Interviewer: What is the target?

Designer: It is a putative PIN-family toxin component of a toxin-antitoxin system from Acidobacteriota, possibly just one domain. The binder is a 113-residue nanobody. All structures and binding effects described here are computational predictions, with nothing measured.

Interviewer: The target sequence is MSAQEKYRAVFDCNVLVVAAARDKSHARACLRLAEFGYIELFVSRASLEELEDVLNRPGLRKFFPTLTDEVVQAFLIRLRETARFVRKVPKRFSYARDVDDEQYVDLAAAVDAHFIISRDKDLLSLNKGHTTECKEFRQRFRPLRVIEPLDFLREVAAVRNLSVAELRTELEQH

The starting nanobody, numbered sequentially along its chain, is DVQLVESGGGLVQPGGSLRLSCAASESDFFGYAPAWYRQGPGEQRELVAVITLLGITNYADSVKGRFTISRDNAKNMVYLLMSNLRPEDTAVYYCNRYEYGPWGQGTQVTVSS

The predicted pose of the binder on its target:
């Protein structure tokens, strides 16, 4: 298909929730990168199960009233059609301060991802924190980085020799 | 907010060379999409060079073949090697991430016969 190199990415649950709930968000734009074939997005059974559980919580539905049953089901179908599903995700990383986020590092390691897309401060601290776990992350999984959605859009825009505004305009096409 | 410190500018004759350096106050700031920009007298700031995590580089046409962007992730530094400088390269040079917001004071490059 494309001769250009593609980033391999994993999104955390909150990024996927915002992508489902807010069509003008940076998270939604990041997901549309995958839908357009500009990046490769990976998901696991664990990450899909967490996402589906969170999207069905009444408190979340109250906060994002656009998340009706129909919207959620359509989103999950599109996500499964877009993302590459990874059945076996070996345990590779321990992160005692945030055990639930270990799954994203394990998935990223299994697929040789370049980025985990997240706004979570515990995950973001892996890039530059001084704890043993943060140093281990940087040594074992180079060049993997945790990156916020807008910064990921900037990185992909740079790869494609586009401004972020030009990239977003392309992503708004159906 | 991140603080960006550019250095290495100066006065140089046409055909000369300079190496610009940039440091950021946040560690890992240049882990992805570091870039150099410049602003000439009475001009808008323009992209000069960018390097991505995968090592893809893009240069303004006016500097292609003469300038080289590089980075040192261990030191959190980005560099611009400028060769065969011309009077039209005279500008204040700024570093940043690609299309990021805050700017440093820049470093003046003056190419004068």
């Amino acid at each position: 298909m494309s001769a250009q190199e593609k980033y391999r990415a994993v999104f955390d649950c909150n990024v996927l929730v915002v992508a489902a709930a807010r069509d003008k968000s940076h998270a939604r734009a990041c997901l549309r990168l995958a839908e357009f074939g500009y990046i490769e997005l990976f998901v696991s059974r664990a990450s899909l199960e967490e996402l589906e559980d969170v999207l069905n919580r009444p408190g979340l539905r109250k906060f994002f009233p656009t998340l009706t049953d129909e919207v959620v089901q359509a989103f999950l179908i599109r996500l499964r059609e877009t993302a590459r599903f990874v059945r076996k995700v070996p345990k590779r990383f321990s992160y005692a301060r945030d055990v639930d986020d270990e799954q994203y590092v394990d998935l990223a390691a299994a697929v040789d991802a370049h980025f985990i897309i997240s706004r979570d401060k515990d995950l973001l601290s892996l890039n530059k924190g001084h704890t043993t776990e943060c140093k281990e992350f940087r040594q074992r999984f180079r060049p993997l980085r945790v990156i916020e959605p807008l910064d990921f859009l900037r990185e992909v825009a740079a790869v494609r020799n586009l401004s972020v505004a030009e990239l977003r305009t392309e992503l708004e096409q159906h | 907010d991140v603080q960006l410190v550019e250095s290495g500018g100066g006065l140089v004759q046409p055909g000369g060379s300079l190496r610009l350096s940039c440091a950021a106050s946040e560690s890992d700031f240049f882990g992805y999409a570091p870039a150099w920009y410049r602003q000439g007298p009475g001009e808008q700031r323009e992209l000069v060079a960018v390097i991505t995590l995968l090592g893809i580089t893009n240069y303004a046409d006016s500097v292609k073949g003469r300038f080289t962007i590089s980075r040192d992730n261990a030191k959190n530094m980005v560099y611009l090697l400028m060769s065969n400088l011309r009077p039209e390269d005279t500008a204040v040079y700024y570093c940043n991430r690609y299309e990021y917001g805050p700017w440093g004071q820049g470093t003046q490059v003056t190419v004068s016969s």

Where does it sit?

Designer: Against target strand residues F115, R145 and I147, the helix carrying D151, R154, E155 and A158, and nearby loops. The nanobody's CDR1 lies near R145, CDR2 spans Y7 to V159, and CDR3 reaches L162 through V164.

Interviewer: What does D28L + Y32K + Y100D do?

Designer: It brings a large predicted loss, with no reliable pose. In CDR1, D28 gives up a salt bridge to target R145, and lysine replaces a ring lying against F115, R145 and I147. CDR3's Y100 only grazes the target, so the CDR1 mutations are the likelier culprits.

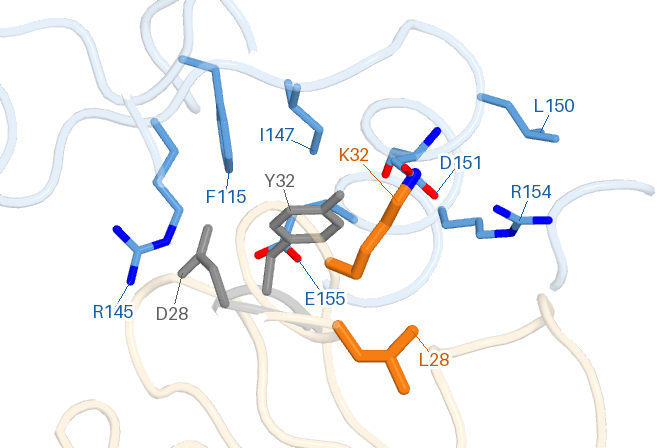
Y32K + D28L laid onto the earlier pose near target F115, R145 and I147, with old side chains gray, new ones orange and target residues blue. In every panel, a dashed line is a polar contact in that particular model; a bond that most other predictions lack is treated as absent in the text.

Interviewer: And I56L, in CDR2?

Designer: Predicted affinity is lower. Isoleucine touches target V159, whereas leucine finds no lasting partner, perhaps because it branches at a different carbon.

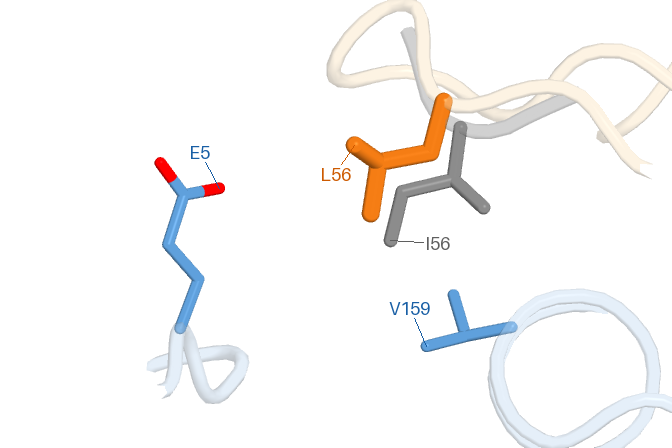
I56L with target E5 and V159.

Interviewer: What about L53F?

Designer: The predicted effect is positive. This CDR2 residue keeps its backbone hydrogen bonds to target Y7 and E155, while the ring adds contact with H114, P143, R145 and E155. It probably fills that space more fully, and it joins the best design so far.

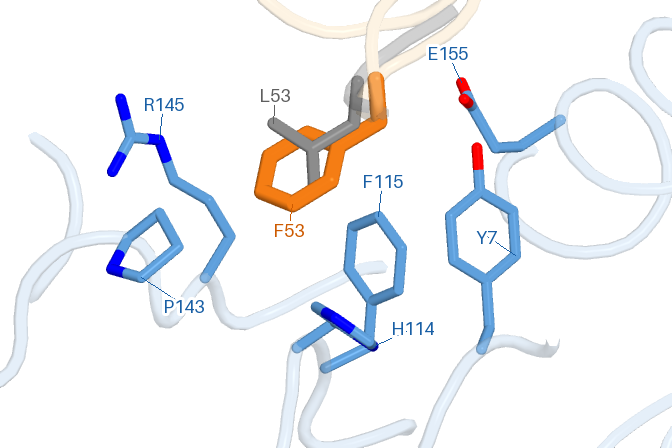
L53F among target Y7, H114, F115, P143, R145 and E155.

Interviewer: How does R97V + Y100R fare?

Designer: It is predicted to destabilize the complex. The salt bridge to target D151 moves from CDR3 position 97 to 100. The new arginine also sits near target R154, so repulsion may offset its benefit.

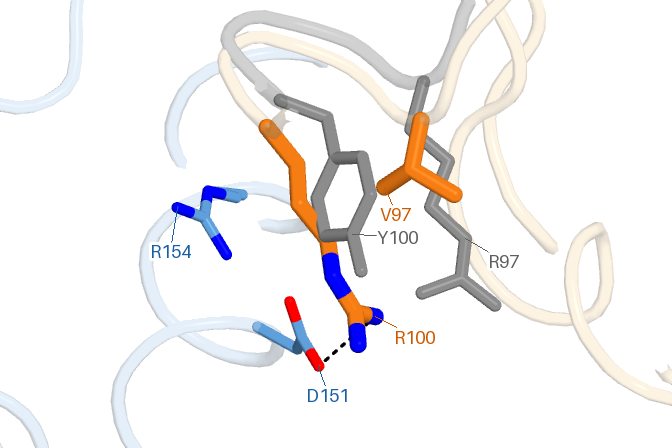
Y100R + R97V beside target D151 and R154.

Interviewer: And S27R + Y32D + I56V?

Designer: That variant is less likely to bind, by the model. D32 pairs with target R145 but approaches the negative E155, and it sacrifices tyrosine's broad contact and hydrogen bonds to N127 and V146. R27 meets K128 but nears the positive R138, while V56 loses a faint touch. Either repulsion, or the missing ring, could matter.

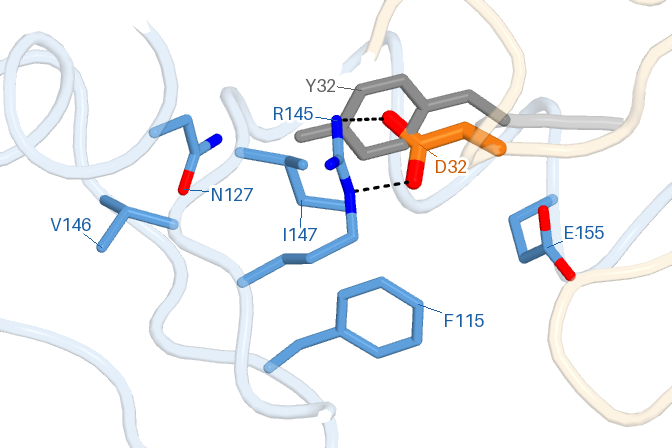
Y32D with target F115, N127, R145, I147 and E155.

Interviewer: What happens with E26Y + D28V?

Designer: Predicted affinity is much lower. These CDR1 acids form salt bridges with target K128 and R145, respectively, and neither replacement keeps a contact. This positive patch seems to favor negative partners.

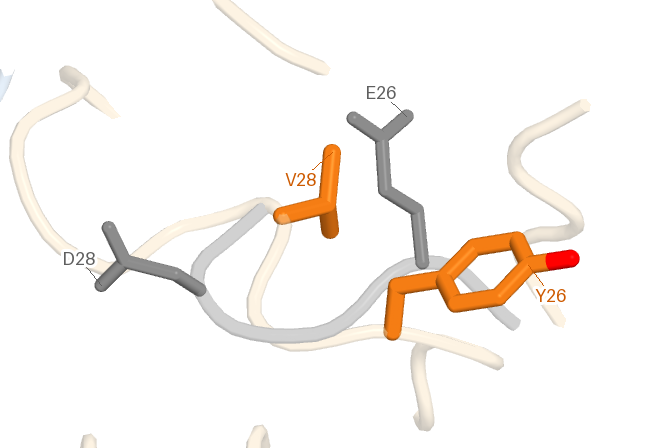
E26Y + D28V, with the old binder laid onto the new pose and no target residue close enough to draw.

Interviewer: What about L54Y, in CDR2?

Designer: The predicted effect is strongly negative. Tyrosine adds contact with target F115 and P143, including a hydrogen bond to the P143 backbone. However, the binder's F53 loses contact with Y7 and E155, and its Y32 leaves F115. The adjacent rings may compete for space.

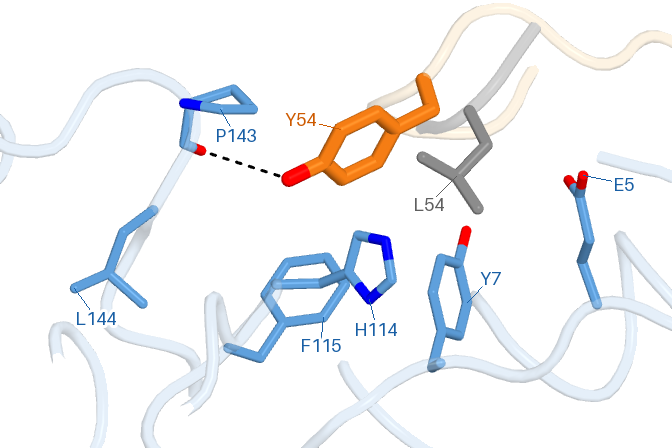
L54Y near target Y7, H114, F115 and P143.

Interviewer: And N58D + Y100F?

Designer: A large predicted loss, and the pose becomes uncertain. In CDR2, N58 hydrogen-bonds to the backbone of target A158. Aspartate cannot donate such a bond, which seems a likelier cause than the mutation at the marginal Y100.

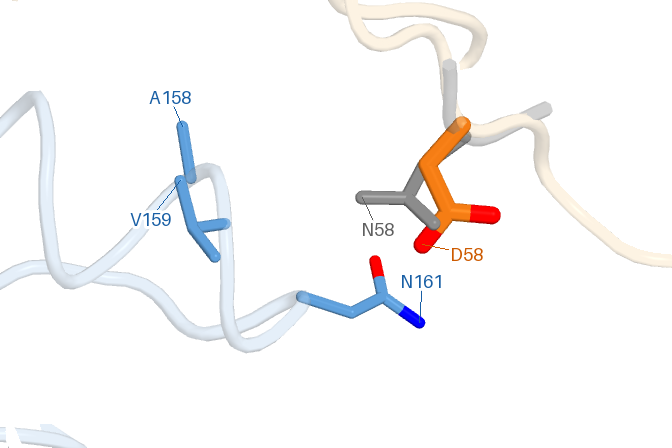
N58D beside target A158, V159 and N161.

Interviewer: How about T52I + I56F?

Designer: This variant is far less likely to bind, by the model, which finds no dependable pose. T52 nestles against target A158 and V159, while I56 just brushes E5. Extra bulk may crowd CDR2, though neither mutation is isolated.

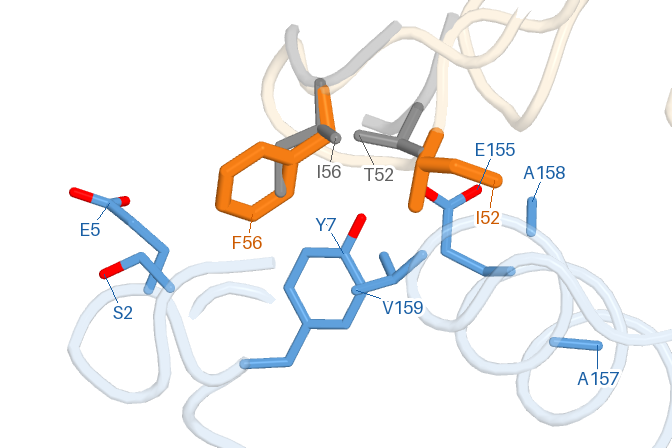
T52I + I56F laid onto the earlier pose near target E5, E155, A158 and V159.

Interviewer: What does G31L + G55D do?

Designer: It is predicted to stabilize the complex, and both mutations carry forward. Neither glycine has a steady partner. L31 in CDR1 now leans on target R145, whose long side chain offers nonpolar surface. D55 makes no lasting contact, so its share is unclear.

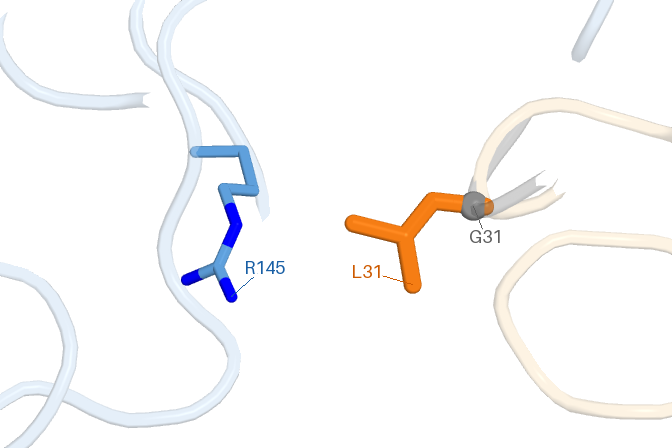
G31L beside target R145.

Interviewer: And P34M + F53T + L54Y?

Designer: A predicted gain, making this the best design so far. T53 gives up the ring's broad contacts but adds a hydrogen bond to target E155. Y54 now covers Y7, H114, F115, P143 and R145, hydrogen-bonding to R145 and the backbones of H114 and P143. A smaller neighbor plausibly makes room for the tyrosine that fares badly beside F53. Still, the background has changed, and M34, though without target contacts, could reshape CDR1.

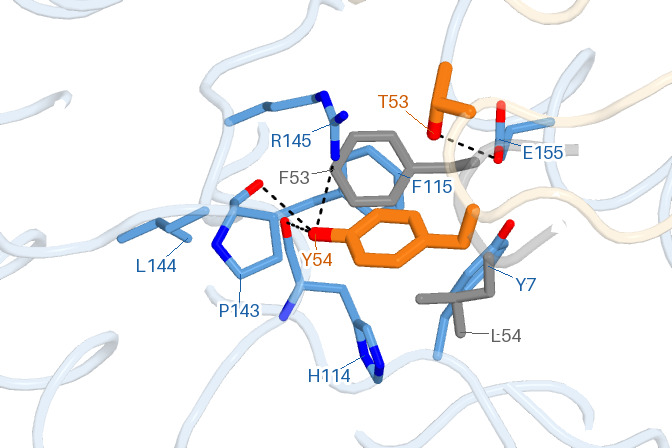
L54Y + F53T among target Y7, H114, F115, P143, R145 and E155.

Interviewer: What about N58M + R97G?

Designer: The predicted effect is negative. Methionine cannot reproduce N58's hydrogen bonds to the backbone of target A158 and V159, and glycine erases the D151 salt bridge. The binder's F30 also loses N127 and R145.

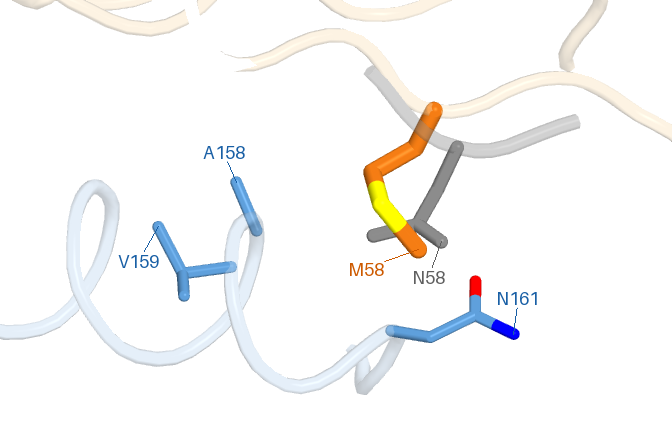
N58M near target A158, V159 and N161.

Interviewer: And Y54W + N58E?

Designer: That is predicted to destabilize the complex severely. Tryptophan keeps most of tyrosine's neighbors but none of its hydrogen bonds. E58 touches target N161 without bonding to the backbone, and the binder's T52 comes off the helix. Both mutations remove hydrogen bonds, so either may be responsible.

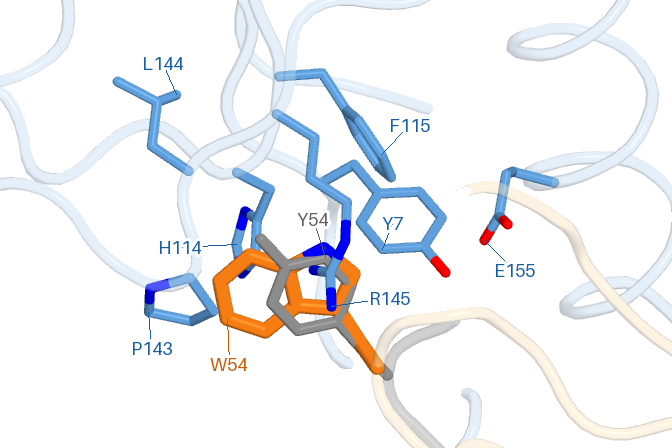
Y54W among target Y7, H114, F115, P143 and R145.

Interviewer: How does F29L + F30Y do, in CDR1?

Designer: Predicted affinity is higher, and both are kept. Y30 retains phenylalanine's contacts with target R145 and adds a hydrogen bond to the N127 backbone, presumably through its hydroxyl. T53 gains a backbone bond to R145. Position 29 has no steady target contact either way, though it could act indirectly.

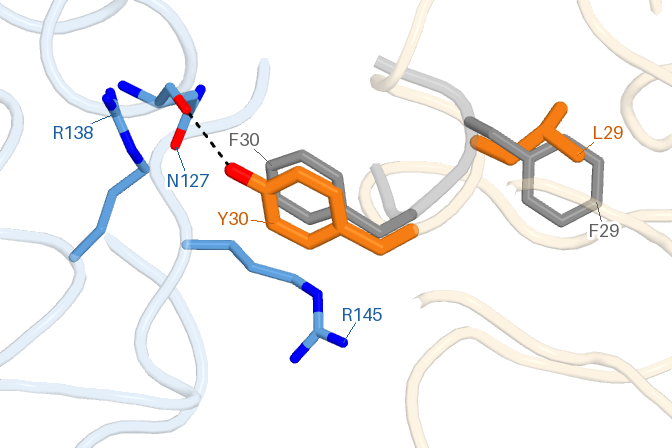
F30Y + F29L near target N127, R138 and R145.

Interviewer: What about L31R?

Designer: The predicted loss is large. Leucine rests against target N127, K128 and R145, while arginine keeps only N127, probably repelled by the two positive residues. Y54 also loses R145, and R97 its salt bridge, despite new hydrogen bonds from Y100.

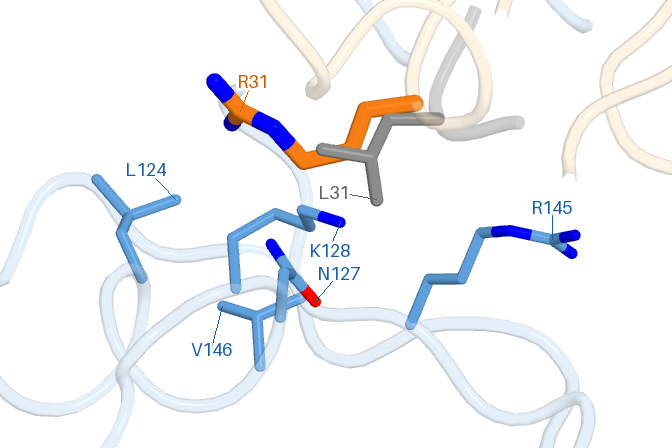
L31R near target N127, K128 and R145.

Interviewer: And L31M + I56R?

Designer: It is less likely to bind, by the model. M31 touches target N127 and K128 but misses R145, and the binder's Y30 and Y54 also lose contacts there. R56 gains a hydrogen bond to the E5 backbone and contact with Y7, apparently too little to compensate.

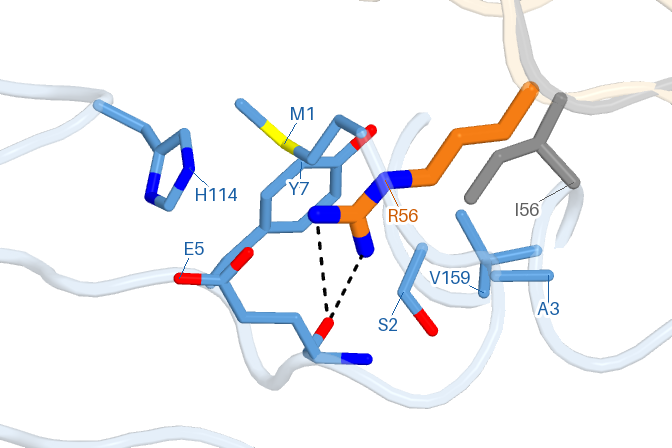
I56R near target M1, E5, Y7 and V159.

Interviewer: What does T52V + I56T do?

Designer: Predicted affinity drops sharply. Valine has threonine's shape without the hydroxyl, and it loses target E155. T56 gives up isoleucine's nonpolar contacts with M1 and V159. T53 and Y54 also lose contacts with R145, suggesting that CDR2 shifts as a whole.

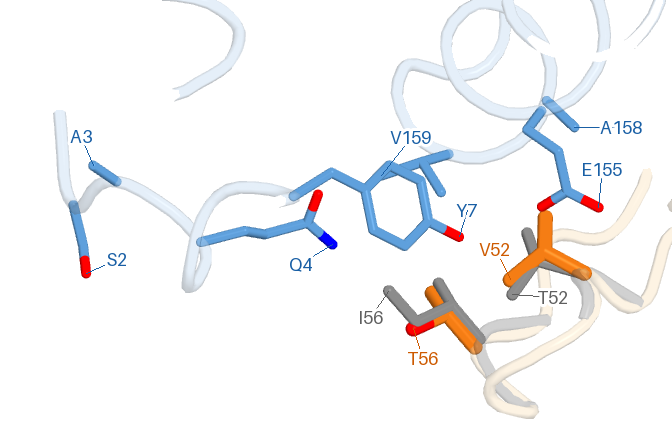
T52V + I56T near target Q4, E155, A158 and V159.

Interviewer: Which design is best overall?

Designer: The one carrying F29L + F30Y + G31L + P34M + L53T + L54Y + G55D. Its predicted affinity is much higher than the start's, and its interface is modelled with confidence.

Its sequence is DVQLVESGGGLVQPGGSLRLSCAASESDLYLYAMAWYRQGPGEQRELVAVITTYDITNYADSVKGRFTISRDNAKNMVYLLMSNLRPEDTAVYYCNRYEYGPWGQGTQVTVSS

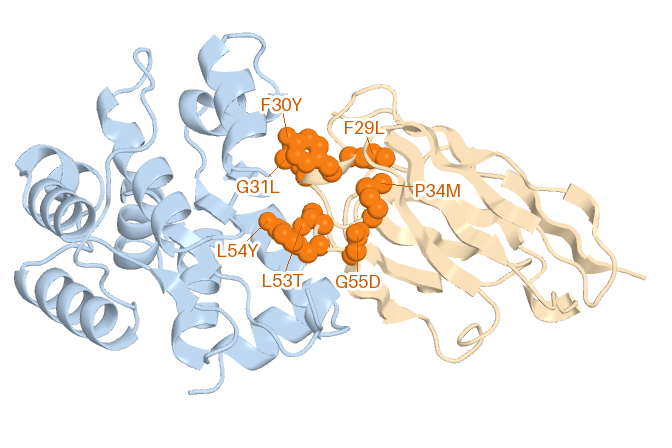
The final complex, with the target pale blue, the binder pale orange and side chains that differ from the start as orange spheres.

Interviewer: So what does this target want from a binder?

Designer: The predictions favor surrounding target R145 with binder Y30, L31, T53 and Y54. That means a nonpolar leucine at 31, tyrosines that can hydrogen-bond at 30 and 54, and a small polar residue at 53 when 54 is large. They also favor an acid at 28 for the K128 and R145 patch, and keeping the ring at 32.

Along the target's helix, the preferred residues are a compact threonine at 52, isoleucine at 56, a hydrogen-bond donor like asparagine at 58, and arginine at 97 facing D151. Y98 and E99, never varied, hold the stretch from R154 to V164.

The predictions disfavor positive charge at 31, rings at both 53 and 54, and removing salt bridges or hydrogen bonds to the target backbone. Since most mutations come in groups, many of these preferences remain inferences.